A glutamate on an exposed helix marks this site on thymidylate kinase from Clavibacter michiganensis subsp. michiganensis, where an antibody Fv meets a mix of charged and hydrophobic side chains. All structures and binding effects described here are computed predictions, not measurements.

Target: MTGVFITLEGGDGVGKSTQSALLRGWLEDEGHEVVVTREPGGSELGVEIREIVLHRRGHIAPRAEALLYAADRAHHVETVVRPALDRGAVVLQDRYLDSSVAYQGAGRVLDAGEIRELSLWAAQGLLPDLTVLLDLDQAAARVRLDAARTRFDRLESERADFHERVRQAFLGLAGAEPERFLVVDAARPREEIAAAIRTRAQALIAAGASA

Starting Fv: VH: QVQLQESGAELVRPGASVKLSCKASGYTITDHSLNWVKQRPGQGLEWIGNILFLLNTINYNQKFKDKATLTVDKSSNTAYIQLSSPTSEDSAVYYCTRNAGFDSYWGQGTTLTVSA VL: DIQLTQSPALMSASPGEKVTMTCSASSSVLFMYWYQQKPRSSPKPWIYLASNLQSGVPARFSGSGSGTSYSLTISSMEAEDAATYYCQQDNDGRWTFGGGTKLELK

Predicted complex (target, then binder):
């Protein structure tokens, strides 16, 4: 029986790691094998790619950056995600192709359609069974970060517009594929969010078991 | 400052192949997708095709597959559209444009007139 | 391919009136864009990703919609808003344009 592929999407600070941990705990208590992973950096090669894209000094051409993320995805899907799904595991993944479209397309002004096609090619067509979008408006996200006393530089002004473009891109993707997405208000209590996610995950696992 | 500068107006005879240019300044032309759009007088916009440099593909609207050829010359930072066997139906303004979305830029358009 | 149908093809509005035009798609659209075009000018990017205003676009403009149904709204018509508006989709790098809505000042 094929496993279940669940991705979590949204901006920084919206609670993806918290919800992933809660869902993992529940799934393991129910007896499921759970693989928790992320992109970039979900494989040994991916860790090296992550270091290059996040920590390399100097300019990285936009095409090269996009291709590095696609290379990470291609290897991660082939060596981590698909093998886990083939053995019936539930894969919980922090970011996937929807992040590439939102951040690289809307945020970095690359062609969103082109980025999506590149991502699907890299993943050999693999889409999640469920994508959980944790949505938090940009103003509320800023308040959370300011309360945590995080220091921000000149990019914060440009960052505000960037993050709103990214947020709207995620919402647009969810609207186009309403059956694949579960959009949750990240400002709600985390236990309430976790319950909504668990209900959808449980339905997917039950449907897969009867097929 | 990003700009797309298209070639000047062209008047051609039917059947005489024509090549229109789109020169990018302020960025490297192969860093972003490039699309071509046709607009006949008093009519709407029609997508001709594009070069997707990231995917390394050239795509055409089926209507223009046997009409248009899209190329790029990296050394001159210039894209081209070549129209084979022009007819009066090809008389139009031709636009080059970079990306859709936040940082979309359009050339000023090149008017092509195919004389009867 | 995805076909976009804009309605109405032609409309008029007096200064101060609310204007709404629509763009319907034959199948779901992921990435919807709007352009403003005035006579003898190239199209200007106006709204990206359905609802985000391009830099310099007046706040009286808004975009909305998802899936197969999209709209552009002007909260209070001004003379400079008279133009033709086009919707455009880009799901996979292959573009389609709507037929346009010509908005005239009454």
């Amino acid at each position: 029986m094929t496993g279940v592929f669940i991705t979590l999407e949204g901006g920084d600070g919206v609670g993806k790691s918290t919800q992933s941990a809660l869902l993992r705990g529940w799934l393991e208590d129910e007896g499921h094998e759970v693989v928790v992973t992320r992109e970039p950096g979900g494989s040994e090669l991916g860790v090296e790619i992550r270091e290059i894209v996040l920590h390399r000094r100097g300019h990285i051409a936009p095409r090269a950056e996009a291709l590095l993320y696609a290379a990470d995805r291609a290897h991660h899907v082939e060596t981590v995600v698909r093998p886990a799904l083939d053995r019936g595991a539930v894969v919980l993944q922090d970011r996937y192709l929807d992040s590439s479209v939102a951040y690289q397309g809307a945020g970095r002004v690359l062609d969103a359609g082109e980025i999506r096609e590149l991502s699907l090619w890299a993943a050999q067509g693999l889409l999640p069974d469920l994508t959980v979008l944790l949505d938090l408006d940009q103003a509320a996200a800023r308040v959370r970060l300011d309360a945590a006393r995080t220091r921000f530089d000149r990019l914060e002004s440009e960052r505000a517009d960037f993050h709103e473009r990214v947020r709207q891109a995620f919402l647009g993707l969810a609207g186009a594929e309403p059956e694949r997405f579960l959009v949750v208000d990240a400002a709600r209590p985390r236990e309430e969010i976790a319950a909504a996610i668990r209900t959808r995950a449980q339905a997917l696992i039950a449907a897969g078991a009867s097929a | 400052q990003v700009q797309l500068q298209e070639s000047g107006a062209e008047l051609v005879r039917p059947g005489a192949s024509v090549k229109l240019s789109c020169k990018a300044s302020g960025y490297t032309i192969t860093d972003h997708s490039l699309n071509w759009v046709k607009q006949r007088p008093g009519q709407g916009l029609e997508w001709i095709g594009n070069i997707l440099f990231l995917l390394n593909t050239i795509n055409y609207n089926q209507k223009f597959k046997d009409k248009a050829t899209l190329t790029v010359d990296k050394s001159s930072n210039t894209a081209y559209i070549q129209l084979s066997s022009p007819t009066s139906e090809d008389s139009a303004v031709y636009y080059c444009t970079r990306n859709a979305g936040f940082d979309s830029y359009w050339g000023q358009g090149t008017t092509l007139t195919v004389s009867a | 391919d995805i076909q976009l149908t804009q309605s109405p093809a032609l409309m008029s509005a007096s200064p101060g009136e609310k204007v709404t035009m629509t763009c319907s798609a034959s199948s779901s659209v992921l990435f919807m864009y709007w352009y403003q075009q005035k006579p003898r000018s190239s199209p200007k990017p106006w709204i990206y990703l359905a609802s985000n205003l391009q830099s310099g676009v007046p706040a009286r403009f808004s975009g909305s919609g998802s899936g197969t149904s999209y709209s552009l709204t002007i909260s209070s018509m001004e003379a400079e808003d008279a133009a033709t508006y086009y919707c455009q989709q880009d799901n996979d790098g292959r573009w389609t344009f709507g037929g346009g809505t010509k908005l005239e000042l009454k």

Numbering is sequential along each chain, not an antibody scheme. Initially, the heavy-chain CDR-H2 backbone hydrogen-bonds to that glutamate, target E114. Heavy-chain H32 and N99 hold the backbone of target loop residue V109, while the light chain lies across the helices carrying target R116 and Q168.

The first variant pairs heavy-chain L54P with light-chain L49F. L54 packs against target R63, A66, L67, E114 and L118 and hydrogen-bonds to E114 through its backbone; L49 touches target A169. The pair is flagged as probably looser than the starting design, which remains the current lead. No reliable pose emerges. Proline lacks a backbone NH and may disrupt the grip on E114, though either mutation could be responsible.

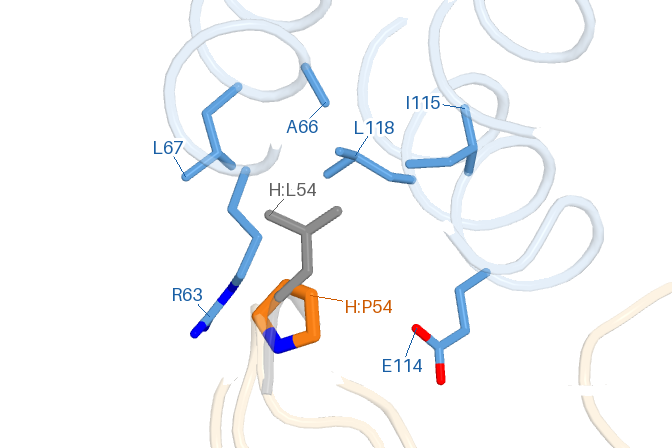
Heavy-chain L54P near target R63, E114 and L118, with the old side chain gray, the new one orange and target residues blue. Here and below, any dashes link polar atoms that lie close in one sampled model; the description keeps to bonds found in a majority of the models.

Light-chain N91R replaces a CDR-L3 asparagine that grazes target G113 and R116. Swapping it in yields a stronger predicted binder, which becomes the current lead. R91 makes no stable contact itself, but light-chain D92 gains a salt bridge to target R116 and light-chain S28 reaches target A176, suggesting an indirect effect.

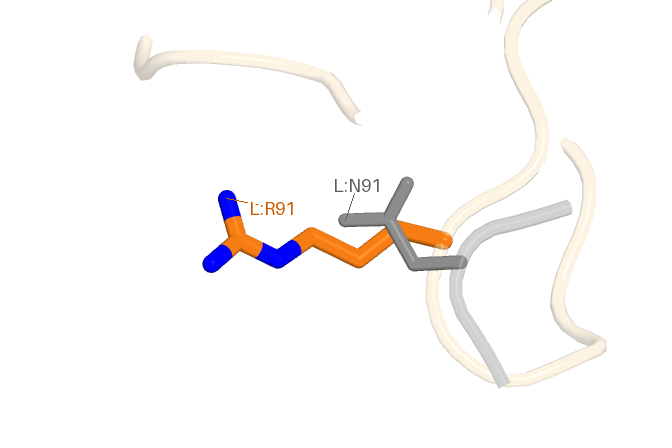
Light-chain N91R, with no target residue close enough to draw.

Heavy-chain T30Y comes with light-chain L49Y. The T30 backbone hydrogen-bonds to target R63, and L49 packs against target A106 and A169. This variant is modelled as a worse binder than the current lead and is dropped. Its placement is uncertain; a ring may crowd the small alanines, but neither tyrosine is tested alone.

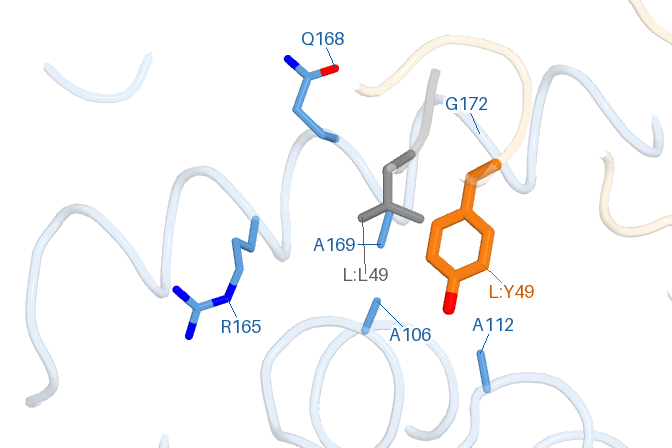
Light-chain L49Y near target A106, A112 and A169.

Heavy-chain L52D/F53K/L54E alters three CDR-H2 residues that contact target E114, with L54 also touching target R63 and L67. Next to the current lead, it is predicted to bind far worse and is discarded. No dependable pose is found. Carboxylates beside E114 would plausibly repel it while removing hydrophobic cover.

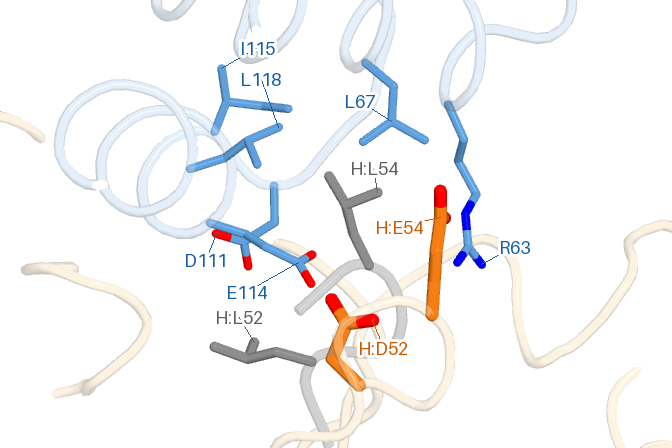
Heavy-chain L54E/L52D laid onto the earlier pose, near target R63, D111 and E114.

Heavy-chain A100P and light-chain G93L replace an alanine without stable contacts and a glycine that brushes target G113. The computed effect on binding is an improvement, and both are kept. L93 packs against target G113, E114 and E117, probably filling space that glycine leaves empty. P100 makes no steady contact but may stiffen CDR-H3, so the credit cannot be divided.

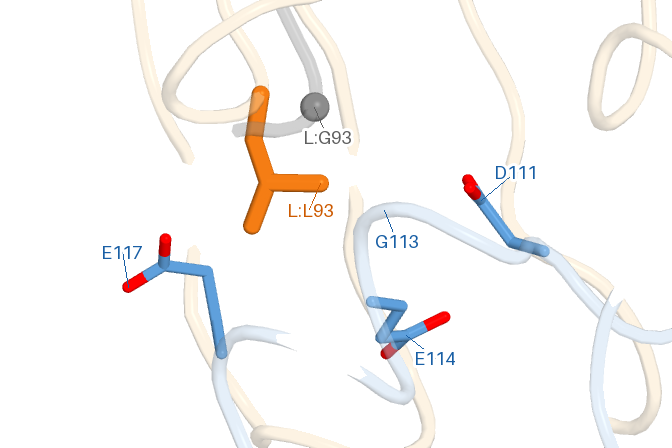
Light-chain G93L near target G113, E114 and E117.

Heavy-chain L52S/T57R accompanies light-chain D92N. L52 packs against target E114, T57 has no stable contact, and D92 sits near the like charge of target E117. The variant is flagged as probably tighter and becomes the current lead. S52 hydrogen-bonds to E114, while R57 and N92 lightly touch E117. Adding a hydroxyl and a positive charge while removing an acid plausibly suits this acidic patch.

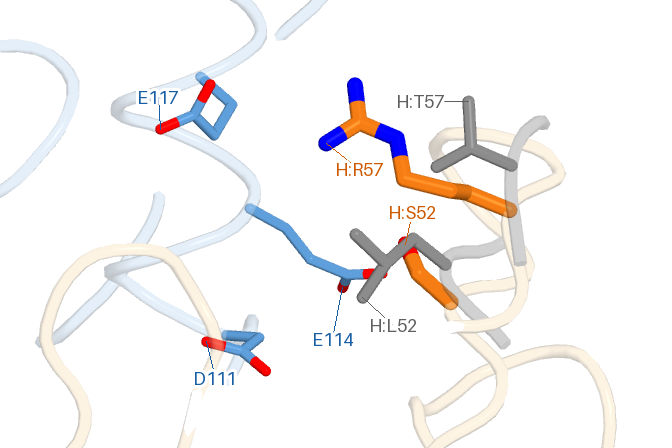
Heavy-chain L52S/T57R near target D111, E114 and E117.

Light-chain N52R changes a CDR-L2 residue resting on target Q168. With arginine swapped in, the Fv ends up a stronger predicted binder, and the mutation is carried forward. R52 forms a salt bridge with target D161 and packs along E164 and Q168. Its reach and charge together probably explain the gain.

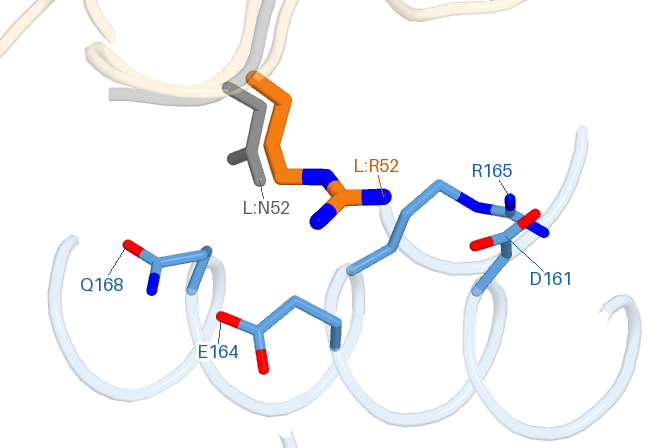
Light-chain N52R near target D161, E164 and Q168.

Heavy-chain D103T replaces a CDR-H3 aspartate that packs against target V109. This variant is predicted to bind about as well as the current lead and is not adopted. T103 has no stable contact, and the pose shifts. Heavy-chain S33 and L54 gain contacts with target E114, perhaps offsetting the lost salt bridge between heavy-chain R57 and target E117.

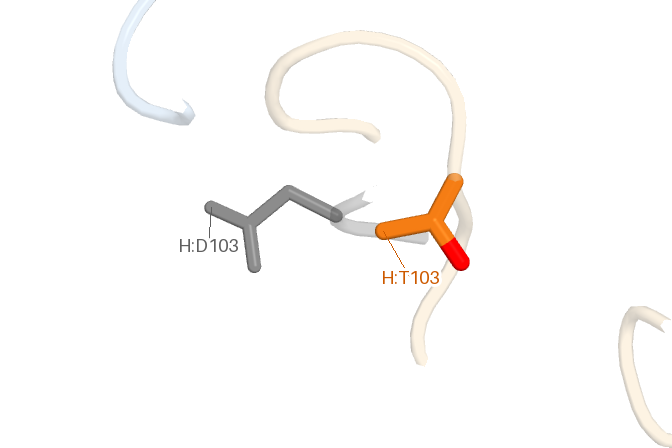
Heavy-chain D103T, with the old binder laid onto the new pose and no target residue close enough to draw.

Light-chain R52F replaces the arginine that pairs with target D161 and lies along E164 and Q168. It is modelled to bind worse than the current lead, so arginine stays. The ring packs against target E164, R165 and Q168 but forms no salt bridge, suggesting that bulk cannot replace polar bonding here.

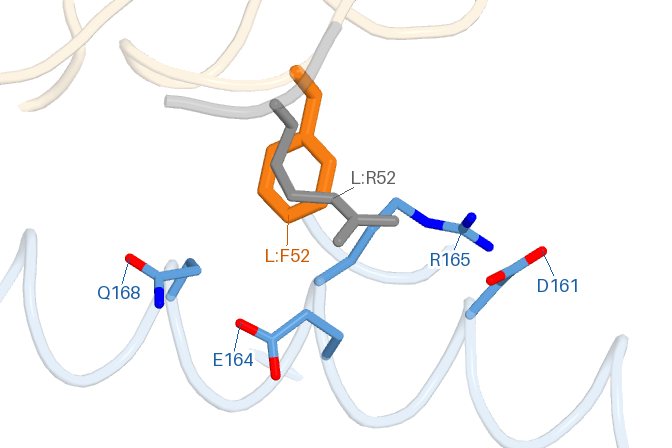
Light-chain R52F near target D161, E164, R165 and Q168.

Light-chain F31I changes a CDR-L1 ring that packs against target V101, A112, A169 and G172. The predicted effect is a reduction in binding, and F31 is retained. Isoleucine only grazes target A106 and A112, probably because it is too short to fill this hydrophobic surface.

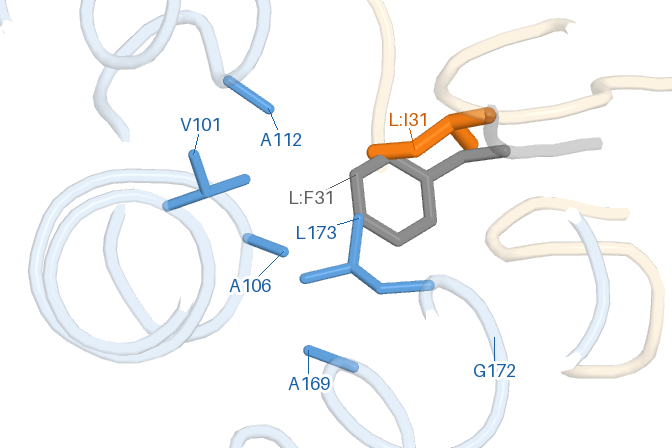
Light-chain F31I near target V101, A106, A112 and A169.

Light-chain S51L/N92Y/L93G involves a serine hydrogen-bonded to target Q168, an asparagine skimming target R116 and E117, and the leucine covering target G113, E114 and E117. It is flagged as probably much looser than the current lead and is dropped. The model cannot place it reliably. Losing the hydroxyl and the leucine packing may both matter, as may the bulky tyrosine.

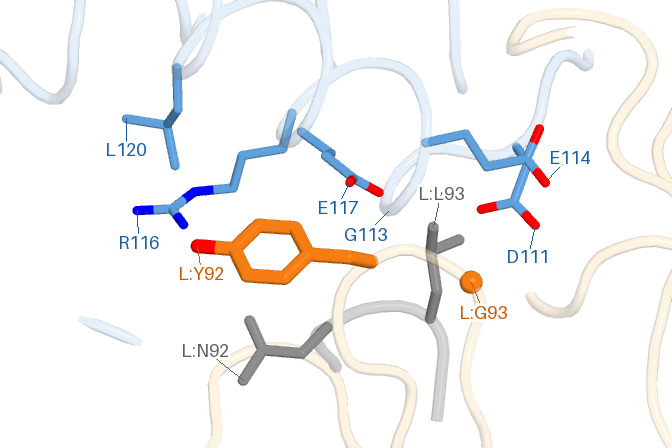
Light-chain N92Y/L93G near target G113, E114, R116 and E117.

Heavy-chain D103T returns alongside light-chain L30V; D103 touches target V109, and L30 touches target L173. Swapping in both gives a stronger predicted binder and a new current lead. The pose shifts, V30 packs against target E177, and the backbones of heavy-chain F53 and L54 gain hydrogen bonds to target E114. T103 again has no steady contact. Since D103T alone is computed as neutral, the gain probably requires the smaller valine, alone or in combination.

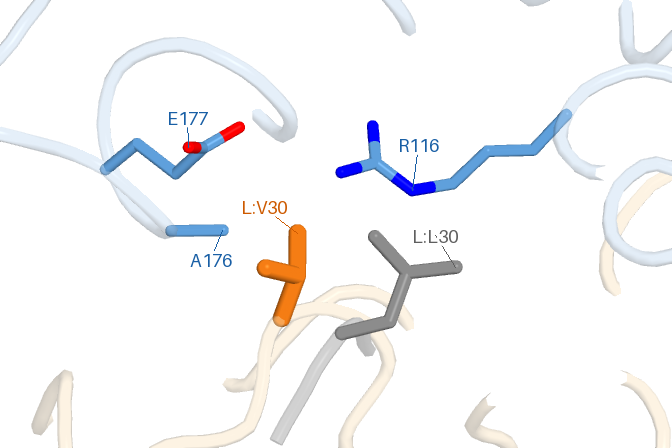
Light-chain L30V near target R116, A176 and E177, with the old binder laid onto the new pose.

Heavy-chain F102Y joins light-chain R52K. In the current lead, F102 packs against target V101, A112 and A169, while R52 hydrogen-bonds to target Q168 and touches G172. The variant is predicted to be a worse binder and is set aside. In a shifted pose, Y102 lies against target R165, and K52 packs against E164 and Q168 without the hydrogen bond. The added hydroxyl may suit the nonpolar patch poorly, or lysine may not match arginine's bonding.

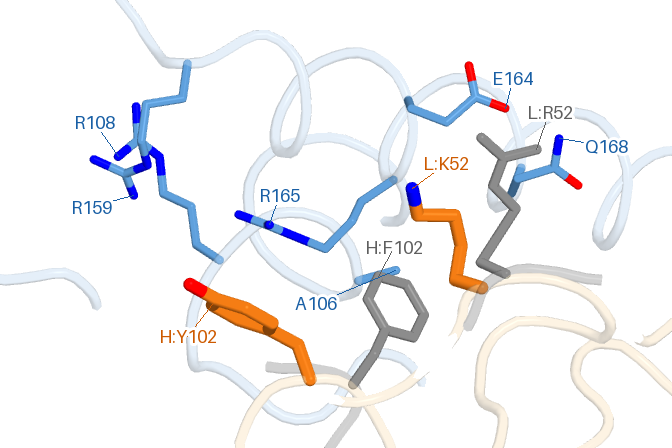
Heavy-chain F102Y and light-chain R52K near target E164, R165 and Q168, with the old binder laid onto the new pose.

Heavy-chain F53L/N99D comes with light-chain D90V. The F53 backbone bonds to target E114, N99 grazes target D111, and D90 sits near that same acid. Next to the current lead, the variant is computed to bind far worse and is not kept. It docks differently, with L53 barely reaching target R188, D99 on P178 and V90 brushing Q168. Repulsion between D99 and D111 may contribute, but the new contacts do not identify a cause.

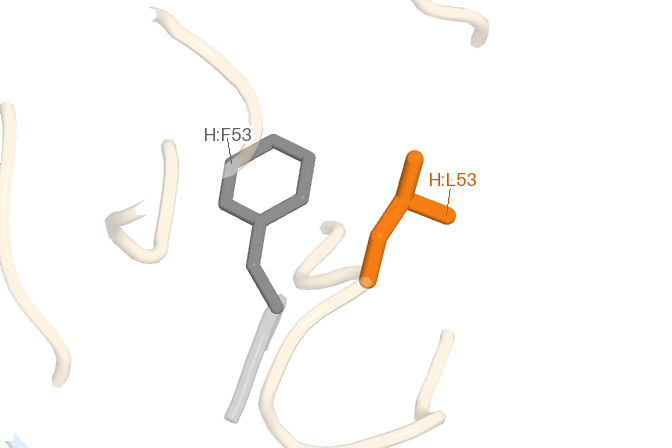
Heavy-chain F53L, with the old binder laid onto the new pose and no target residue close enough to draw.

Heavy-chain P100S is paired with light-chain R52N. P100 now packs against target V109, and R52 engages target Q168 and G172. The predicted effect is a large reduction in binding, so the current lead stands. S100 makes a backbone hydrogen bond to target A112, but heavy-chain G101 loses its backbone bonds to target L110 and A112, and N52 barely reaches Q168 and G172. A more flexible loop and a shorter side chain may both contribute.

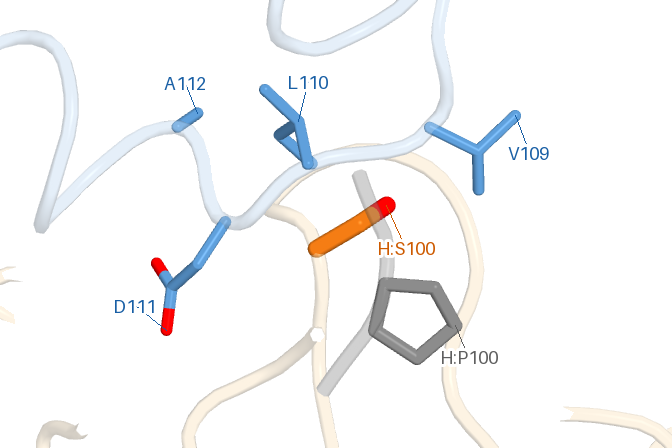
Heavy-chain P100S near target V109, L110, D111 and A112.

Heavy-chain G101Y accompanies light-chain L49Y. G101 bonds backbone to backbone with target L110 and A112, and L49 packs against target G172 and L173. The pair is flagged as probably much looser than the current lead and is dropped. The pose shifts, Y101 rests on target D111, Y49 meets target A106, and CDR-H2 loses its backbone bonds to target E114. Glycine probably permits a close approach that tyrosine blocks, although L49Y may share the blame.

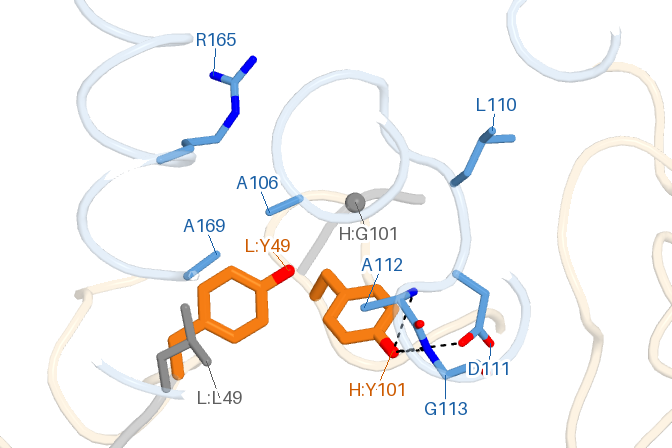
Heavy-chain G101Y and light-chain L49Y near target A106, L110, D111 and A112, with the old binder laid onto the new pose.

The best design carries heavy-chain L52S/T57R/A100P/D103T and light-chain L30V/N52R/N91R/D92N/G93L. It is predicted to bind far better than the start, with a confidently modelled interface.

Final Fv: VH: QVQLQESGAELVRPGASVKLSCKASGYTITDHSLNWVKQRPGQGLEWIGNISFLLNRINYNQKFKDKATLTVDKSSNTAYIQLSSPTSEDSAVYYCTRNPGFTSYWGQGTTLTVSA VL: DIQLTQSPALMSASPGEKVTMTCSASSSVVFMYWYQQKPRSSPKPWIYLASRLQSGVPARFSGSGSGTSYSLTISSMEAEDAATYYCQQDRNLRWTFGGGTKLELK

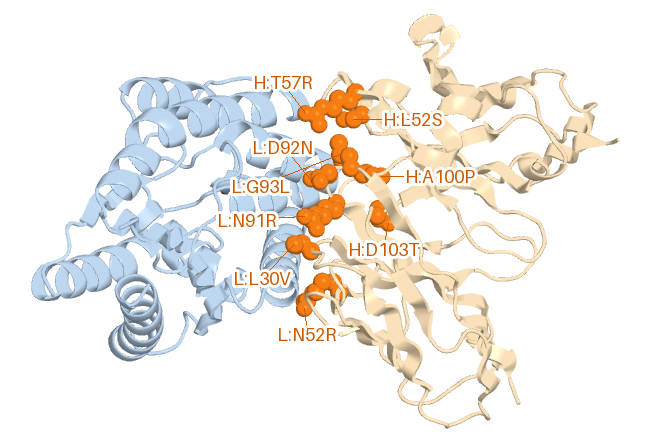
The final complex, with the target pale blue, the binder pale orange and side chains differing from the start as orange spheres.

The predictions favor hydrogen-bond donors around target E114, supplied by heavy-chain S52 and the backbones of F53 and L54, with leucines at heavy-chain 54 and light-chain 93 packing nearby. Along the target loop from V109 to A112, they favor heavy-chain P100 and G101, which lie close enough for backbone pairing. The nonpolar surface around target A112 suits phenylalanine at light-chain 31 and heavy-chain 102, and the helix bearing target Q168 suits arginine at light-chain 52. Arginine at light-chain 91 and valine at light-chain 30 are also favored, for less clear reasons.

Single mutations argue against isoleucine at light-chain 31 and phenylalanine at light-chain 52. Combined mutations argue more tentatively against new acids near target D111 and E114, proline at heavy-chain 54, bulk at heavy-chain 101 and aromatic rings at light-chain 49.